Biochemist: The target is a response regulator receiver domain-containing protein from Desulfacinum.

Target sequence: MRWIYVVDDSPLFVNRVREVVDEFPDAALLGMSNNLKDAWMEIREWKPDIVVVDLQLGEESGLVLLHRIKKELPDMRVIMTTGSLFPQYRKQCLQAGADGFVSKGGDPAQELVQALRACMKG

Starting nanobody, numbered sequentially along the chain: QVQLQESGGGLVQAGGSLRLSCAASGSISNIRSVTWYRQAPGKQREWVATMYPRGITIYASSVEGRFTLSRDNAKNTVYLQMNSLKPEDTAVYYCNLLRDKRLYWGQGTQVTVSS

The two are predicted to dock like this:
């Protein structure tokens, strides 16, 4: 069983992640949060296998969480998501150590399936 | 170890209401999430709603505005209030509880909505 944690302030997108994860027989949502403080506290305590993190959480950057995870919990996989279609965000997230990237503006379900499959192969 | 029992199902006419209960044998104060699923005959199991810590609840679009999750810690029980029921809501409803990275399932309760 692979445990997935979602950090996003959009209920619509969290529902989308729930729907995609439910199609994986060996994956389940461990939890969700809509801000970095609660996310970091719960991720450290519950140690999910995969975290899906929105790049922009109100005035905060999800890259802060990505950096903390890769420094302190290096076995944890991180998929970054964004509503922006600018290609530089994909490169920026991957260069920062993200294990996957999903654009909400394209086909986020298909991109999320692909990113999850890649993280579960490890 | 946690054991779950659903109750409150039954036969109801369209437009009516039911409240499903999911009672746990242990305390629910340390529960990571409580989820309701439903499964109609010959169909895949469908997610209905989930309650997460700190009052976060999310609902499937097919039930949003009609169904409400709540919990009573004193009774170790989670409720699914179902209003404005439709024949399409006919299914066996299962509660699912996440604690300590383990999923616990109830046995299910039948809901039948007549037209």
């Amino acid at each position: 069983m692979r445990w997935i944690y979602v950090v996003d302030d959009s209920p619509l997108f969290v529902n989308r992640v729930r729907e995609v994860v439910d199609e994986f027989p060996d994956a389940a949502l461990l939890g969700m949060s809509n801000n970095l403080k609660d996310a970091w506290m719960e991720i450290r305590e519950w140690k999910p296998d995969i975290v899906v993190v929105d790049l922009q959480l109100g005035e905060e950057s999800g890259l802060v969480l990505l950096h903390r995870i890769k420094k302190e919990l290096p076995d944890m996989r991180v998929i970054m998501t964004t509503g922006s279609l600018f290609p530089q965000y994909r490169k920026q997230c991957l260069q920062a150590g993200a294990d996957g990237f999903v654009s909400k503006g394209g086909d986020p379900a298909q991109e999320l399936v692909q990113a999850l499959r890649a993280c579960m192969k490890g | 170890q946690v054991q779950l029992q659903e109750s409150g199902g039954g036969l109801v006419q369209a437009g009516g209401s039911l409240r499903l209960s999911c009672a746990a044998s242990g305390s629910i104060s340390n529960i990571r999430s409580v989820t309701w699923y439903r499964q109609a005959p010959g169909k895949q199991r469908e997610w209905v709603a989930t309650m997460y810590p700190r009052g976060i609840t999310i609902y499937a679009s097919s039930v949003e505005g009609r169904f409400t999750l709540s919990r009573d810690n004193a009774k170790n029980t989670v409720y699914l209030q179902m209003n404005s029921l439709k024949p399409e809501d006919t299914a066996v409803y299962y509660c699912n509880l996440l604690r300590d990275k383990r999923l616990y399932w109830g046995q299910g309760t039948q809901v039948t909505v007549s037209s």

Structural biologist: The structures and binding effects we discuss are all computed predictions, and none is an experimental measurement.

Biochemist: Good or bad for binding: Y52S with R102N?

Structural biologist: Bad, with a large predicted loss. The binder's Tyr52, in CDR2, hydrogen-bonds to the target's Arg18 and lies against Gly31 and Met32, while Arg102, in CDR3, only grazes the target's Trp3. The variant has no reliable docked position. Losing the ring is the likelier cause, but the mutations aren't separated. The starting design remains our template, the best so far.

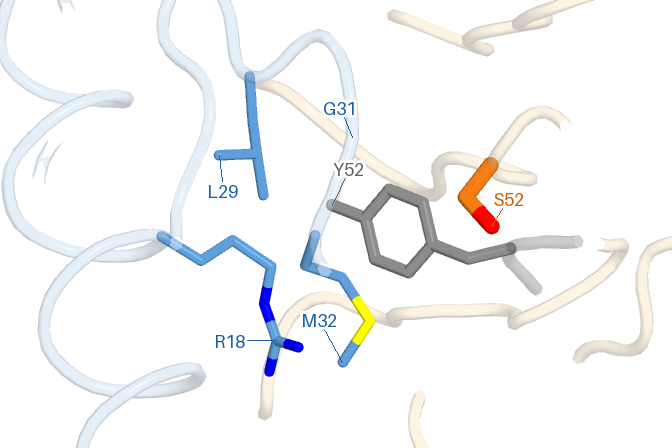
Y52S near the target's Arg18, Leu29, Gly31 and Met32, with the old side chain gray, the new one orange and target residues blue. Throughout, dashed lines are the polar contacts of just the one model drawn; a bond that most other predictions lack is treated as absent in the text.

Biochemist: T50L: keep or toss?

Structural biologist: Toss; predicted binding worsens. Thr50, in CDR2, hydrogen-bonds to the target's Arg18. Leucine is bulkier and lacks the hydroxyl, and either could matter, but the modelled complex is too uncertain to show which.

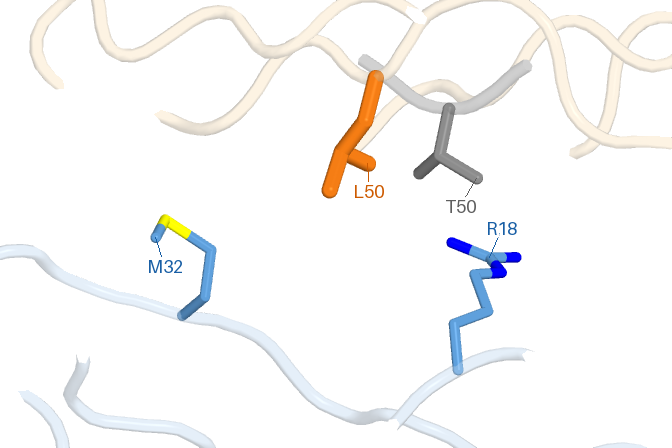
T50L with the target's Arg18 and Met32.

Biochemist: Give me a call on S33L: keep, cut, or indifferent?

Structural biologist: Keep; predicted binding improves greatly. Ser33, in CDR1, has no stable contact, whereas leucine reaches the target's Leu29, probably burying exposed hydrophobic surface. Elsewhere, the binder's Arg32 gains a hydrogen bond to the target's Leu30 backbone, Tyr52 meets its Val14, and Ile58 meets its Pro11. This becomes the template.

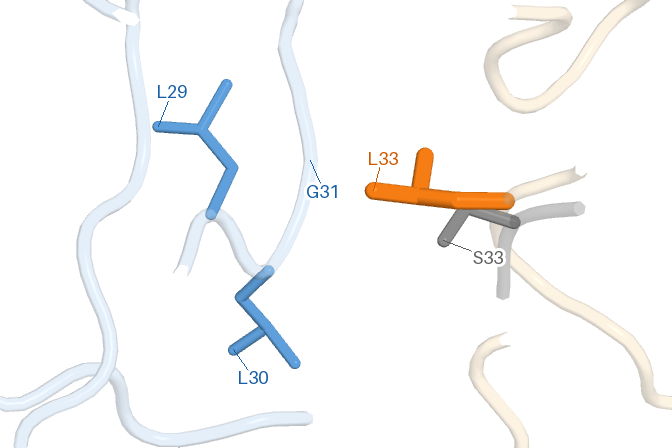
S33L beside the target's Leu29, Leu30 and Gly31.

Biochemist: Does R32Y reduce the binder's affinity?

Structural biologist: Yes, it's predicted to. Arg32, in CDR1, has that backbone hydrogen bond, a salt bridge to the target's Glu42 and contact with its Trp46. Tyrosine rests against Leu30 and Trp46, and the binder's Pro53 also reaches Trp46, but both polar links disappear. The added packing apparently doesn't compensate in this template, so arginine stays.

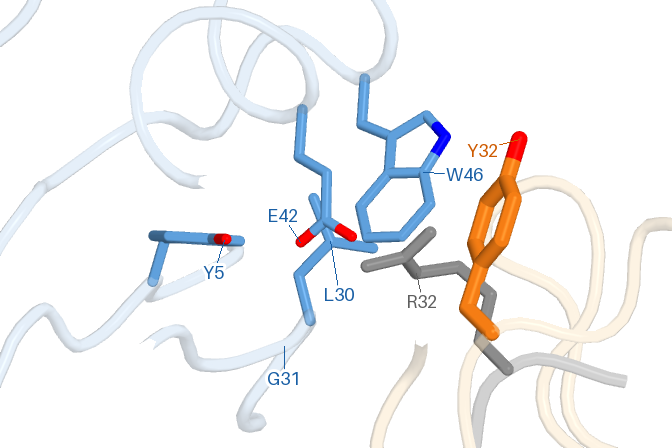
R32Y among the target's Leu30, Glu42 and Trp46.

Biochemist: Say what Y52F plus P53F does to the interaction.

Structural biologist: The pair tightens it in the prediction and is carried forward. In CDR2, Phe52 covers the same target patch as tyrosine: Val14, Leu29, Gly31 and Met32. Pro53 only brushes the target's Glu42, while Phe53 lies against Trp46. The binder's Ile58 trades Val14 for Asn15, and Arg32 loses its hydrogen bond and salt bridge. The new aromatic contact is a plausible reason for the gain, though neither mutation can take the credit alone.

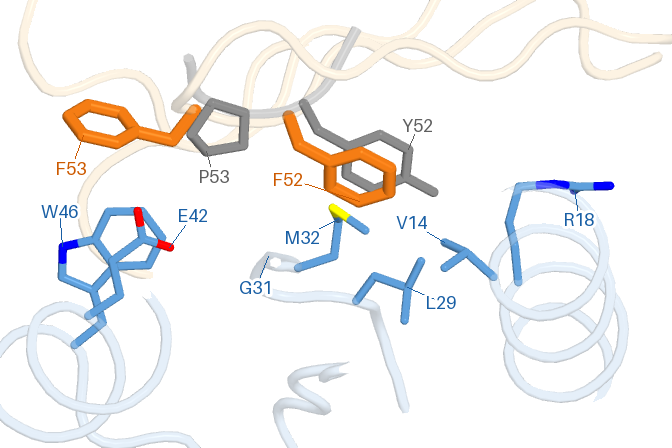
Y52F and P53F with the target's Val14, Leu29, Gly31, Met32, Glu42 and Trp46.

Biochemist: After F53Y, does binding go down?

Structural biologist: No, it's expected to stay about level. Either ring sits against the target's Trp46, and the hydroxyl finds no new partner. The template retains phenylalanine.

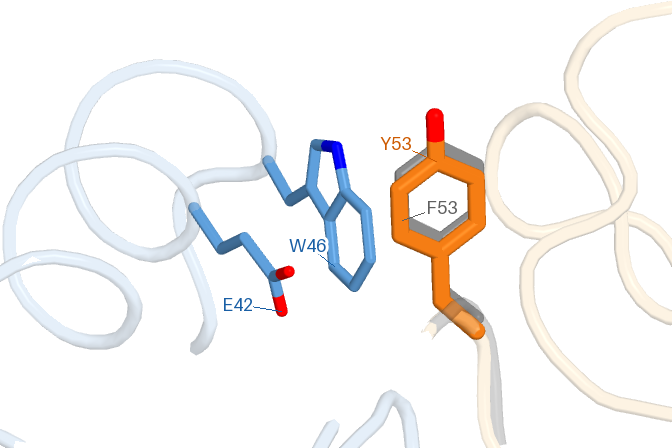
F53Y beside the target's Glu42 and Trp46.

Biochemist: Is K101W good or bad for binding?

Structural biologist: Bad; the computed loss is large. Lys101, in CDR3, runs along the target's Trp3 and Leu30 and hydrogen-bonds to the backbone of Trp46 and Lys47. Tryptophan touches Trp3, Leu30 and Trp46 but loses those bonds. The site seems to suit a flexible chain ending in an amine that can reach backbone carbonyls, so lysine stays.

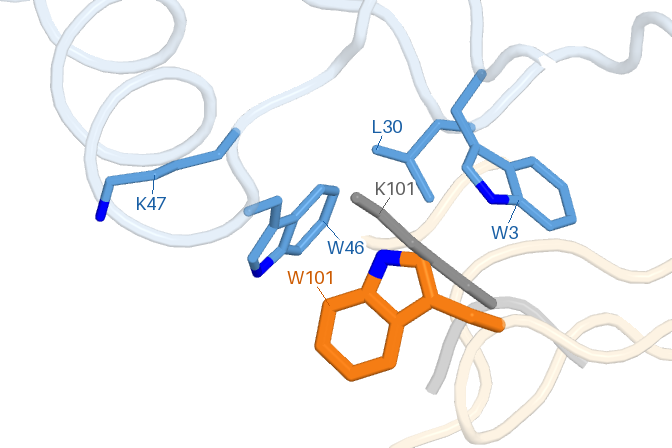
K101W among the target's Trp3, Leu30, Trp46 and Lys47.

Biochemist: Keep or toss I58S?

Structural biologist: Toss; modelled binding is much worse. Ile58, in CDR2, nestles against Pro11 and Asn15 on a target helix, and serine holds no lasting contact. It's probably too short and polar to cover that surface.

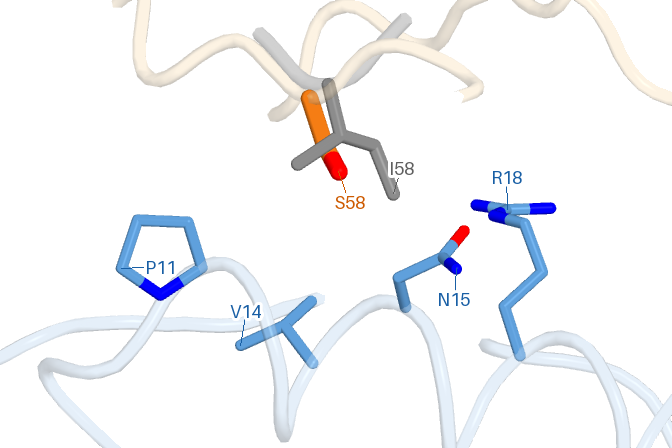
I58S facing the target's Pro11, Val14, Asn15 and Arg18.

Biochemist: Your call on L98S: keep, cut, or indifferent?

Structural biologist: Indifferent; predicted binding is roughly flat, so the template stands. Leu98, in CDR3, contacts the target's Trp3 and Leu30, while serine just skims Trp3. The binder's Leu33 also loses Leu30, and Lys101 loses its bond to the Trp46 backbone. The binder's Leu103 moves onto Trp3, which may compensate.

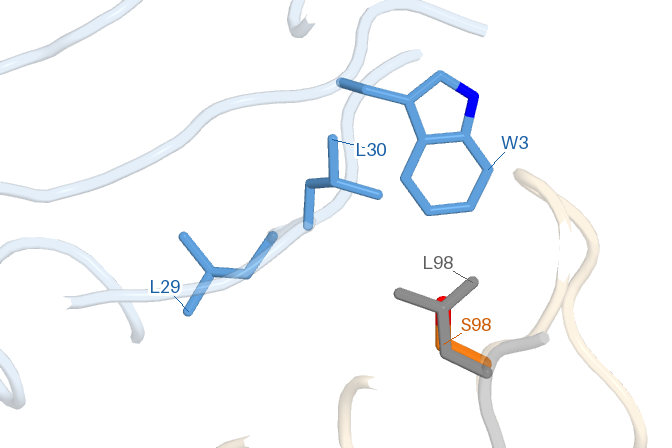
L98S near the target's Trp3, Leu29 and Leu30.

Biochemist: Does R54G lower affinity?

Structural biologist: Yes, it lowers the predicted affinity. Arg54, in CDR2, leans on the target's Asp38 and forms salt bridges with Asp38 and Glu42. Glycine offers none of that, and the binder's Phe53 comes off Trp46. Arg32 regains its bridge to Glu42, apparently without making up the loss. This acidic patch seems to favor a long, positive side chain, and Arg54 stays.

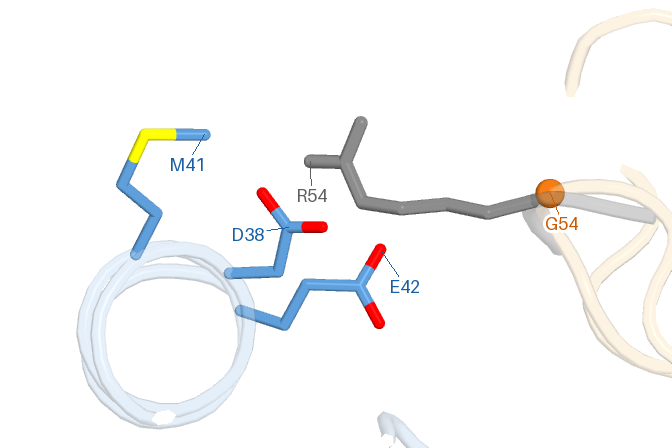
R54G opposite the target's Asp38, Met41 and Glu42.

Biochemist: What does F52R do to the interaction?

Structural biologist: It's predicted to loosen it greatly, and we retain Phe52. That ring covers the target's Val14, Leu29, Gly31 and Met32, whereas the arginine variant has no dependable binding arrangement. My inference is that this nonpolar patch is a costly place to bury a charge.

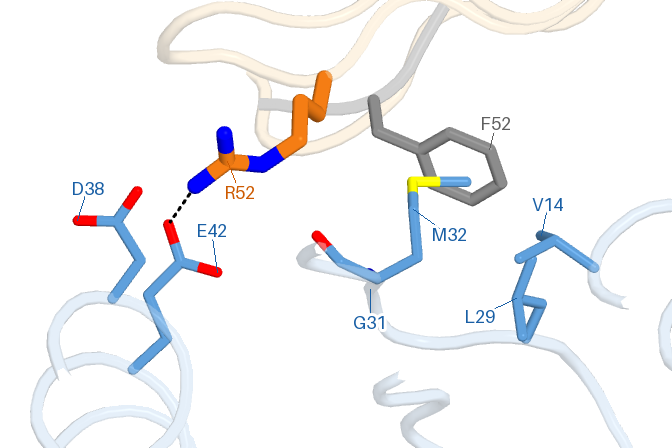
F52R with the target's Val14, Leu29, Gly31, Met32, Asp38 and Glu42.

Biochemist: With L33S and L98P together, does binding drop?

Structural biologist: Yes, the prediction has it dropping, so neither is adopted. Ser33 swaps packing against the target's Leu29 and Leu30 for a hydrogen bond to the Leu30 backbone. Pro98 holds Leu30 but loses Trp3. The binder's Lys101 loses Leu30 and its Trp46 bond, while framework Tyr37 gains a hydrogen bond to the target's Asp22. Undoing S33L probably hurts, though proline may contribute.

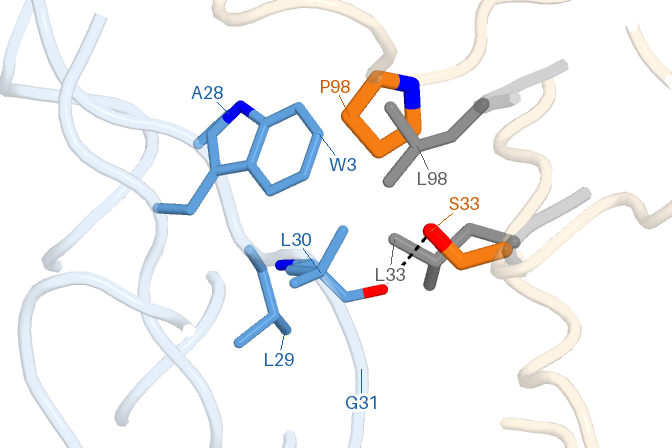
L33S and L98P near the target's Trp3, Leu29, Leu30 and Gly31.

Biochemist: Good or bad for binding: R32N?

Structural biologist: Good, according to the prediction, and it joins the template. Arg32 now just rests on the target's Leu30 and Trp46, having lost the polar links it had when tyrosine was tried. Asparagine keeps only Trp46, and the binder's Leu33 also loses Leu30. The contacts don't explain the gain, though shedding a long side chain with no charged partner might help.

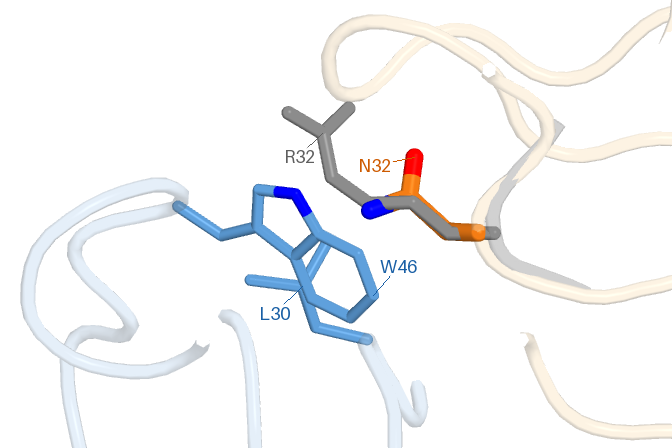
R32N beside the target's Leu30 and Trp46.

Biochemist: F53R: keep or toss?

Structural biologist: Either; computed binding is about the same, and phenylalanine stays. Arginine preserves the contact with the target's Trp46 and adds a salt bridge to Glu45. Its flat, charged end can lie against an aromatic ring, which may be why it substitutes, but the bridge brings no net benefit.

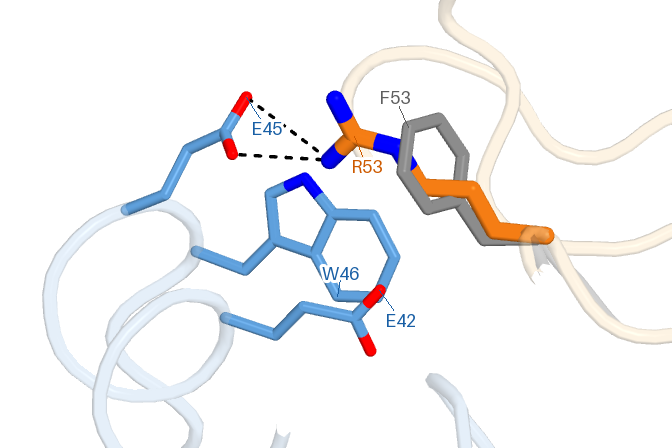
F53R with the target's Glu42, Glu45 and Trp46.

Biochemist: Keep, cut, or indifferent on F52W?

Structural biologist: Cut; predicted binding worsens. Tryptophan touches the same target residues as phenylalanine, Val14, Leu29, Gly31 and Met32, so the contacts give no explanation. The larger ring may simply fit less comfortably.

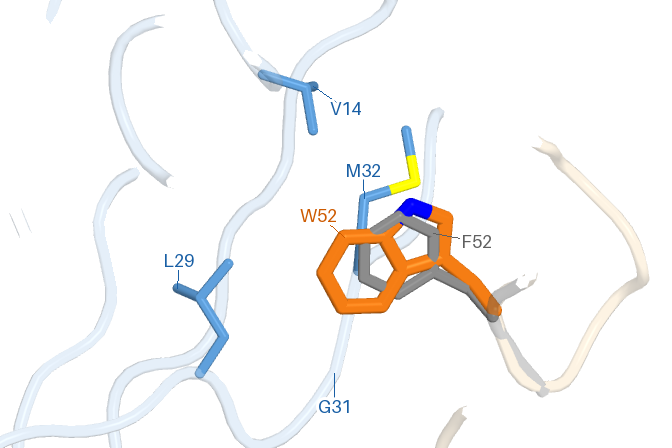
F52W against the target's Val14, Leu29, Gly31 and Met32.

Biochemist: Does I58V with L98I reduce affinity?

Structural biologist: Yes, a reduction is predicted, and the template is unchanged. Val58 loses the target's Asn15 and scarcely reaches Pro11. Ile98 holds Trp3 but gives up Leu30, which the binder's Leu33 picks up. Since serine is tolerated at 98 and costly at 58, I suspect the shortening at 58, without being able to isolate it.

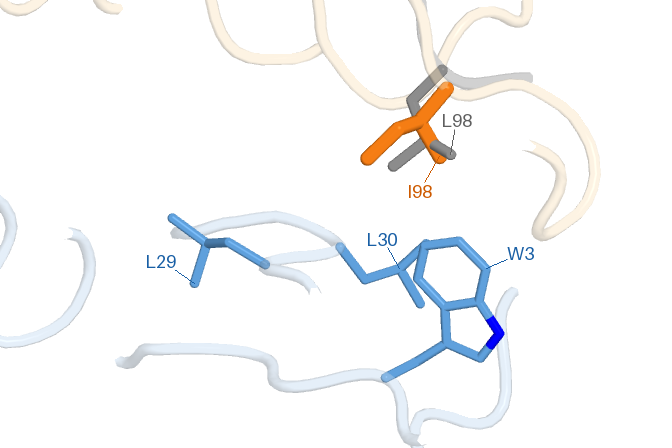
L98I near the target's Trp3, Leu29 and Leu30.

Biochemist: Tell me what I56V does to the interaction.

Structural biologist: Nothing notable; the modelled interaction holds. Ile56, in CDR2, touches the target's Met32 and Asn34, and valine keeps only Met32. That suggests the Asn34 contact adds little. Isoleucine remains in the template.

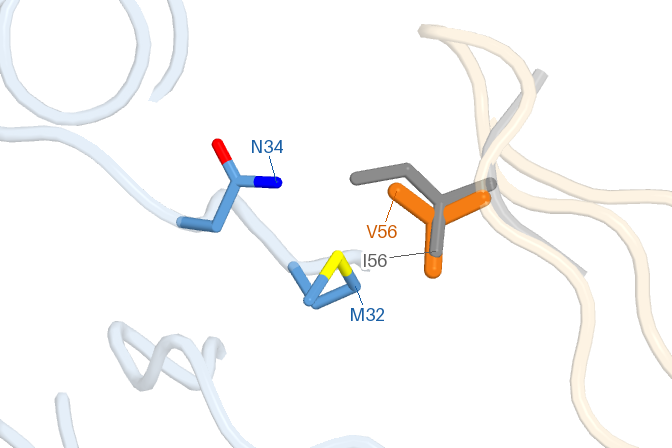
I56V beside the target's Met32 and Asn34.

Biochemist: After L33E, does binding go down?

Structural biologist: Yes, sharply in the prediction, so leucine stays. Glutamate abandons the target's Leu29 for a salt bridge with Arg18. The binder's framework Trp47 gains contact with Glu19, Thr50 bonds to Arg18, and Ile58 slides from Pro11 to Val14. The new pairings apparently can't repay the lost hydrophobic contact and the cost of taking a carboxylate out of water.

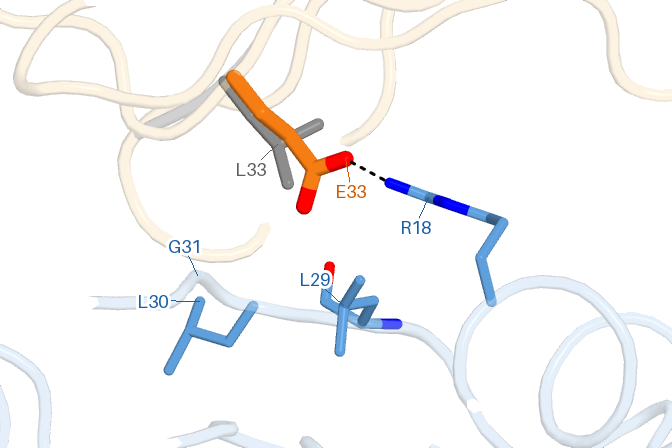
L33E among the target's Arg18, Leu29, Leu30 and Gly31.

Biochemist: Good or bad for binding: F53I with R54T?

Structural biologist: Bad, by a wide predicted margin, and both are dropped. Ile53 leaves the target's Trp46 and only brushes Glu42. Thr54 gives up the bridges to Asp38 and Glu42, instead bonding to the target's Met32 backbone and touching its Ser33. The binder's Ile56 also meets that serine, while Ile58 loses Asn15. The lost bridges probably matter, given R54G, but the blame can't be divided.

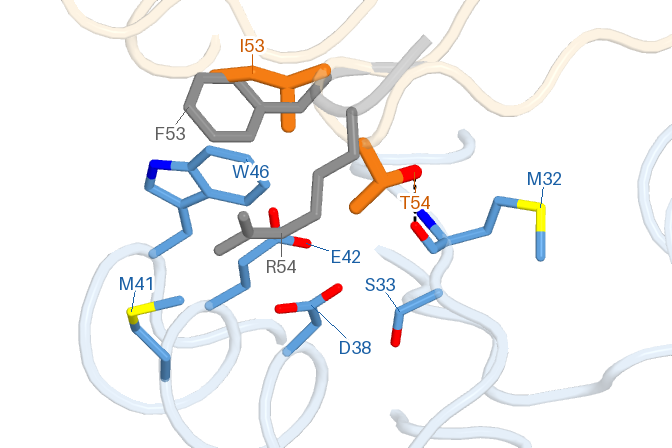
F53I and R54T with the target's Met32, Ser33, Asp38, Glu42 and Trp46.

Biochemist: Which design comes out best overall?

Structural biologist: The one carrying R32N, S33L, Y52F and P53F. Its interface is confidently modelled, and it's predicted to bind far better than the start.

Its sequence: QVQLQESGGGLVQAGGSLRLSCAASGSISNINLVTWYRQAPGKQREWVATMFFRGITIYASSVEGRFTLSRDNAKNTVYLQMNSLKPEDTAVYYCNLLRDKRLYWGQGTQVTVSS

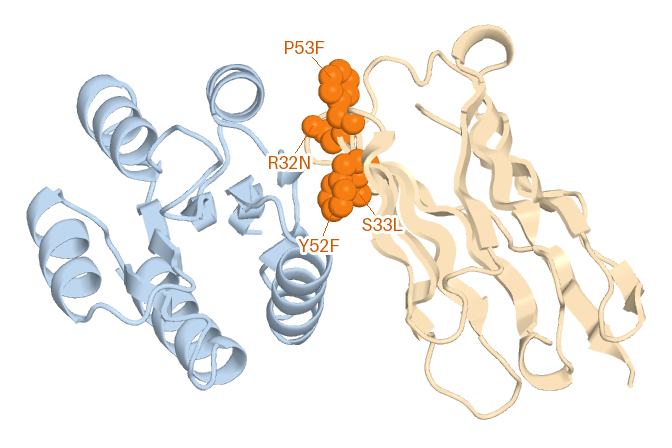
The final complex, with the target pale blue, the binder pale orange and side chains that differ from the start as orange spheres.

Biochemist: So what does this target want from a binder?

Structural biologist: The predictions favor a hydrophobic center: leucine at binder position 33 against the target's Leu29, and phenylalanine at 52 over Val14, Leu29, Gly31 and Met32. Beside it, they favor isoleucine at 58, reaching Pro11 and Asn15. Framework Trp47 lies on the target's Asn15 and Arg18, though its importance is untested.

Around that center, they favor Arg54 for the target's Asp38 and Glu42, and Lys101 for the backbone of Trp46 and Lys47. The target's Trp46 is met by Asn32, preferred once arginine there has lost its polar partners, and by position 53, where phenylalanine, tyrosine and arginine do about equally well. There is also latitude for valine at 56 and serine at 98.

They argue against glutamate at 33, arginine or tryptophan at 52, a shorter residue at 58, leucine at 50, tyrosine at 32, and removing the positive side chains at 54 or 101. Above all, they disfavor giving up central hydrophobic packing to gain a salt bridge.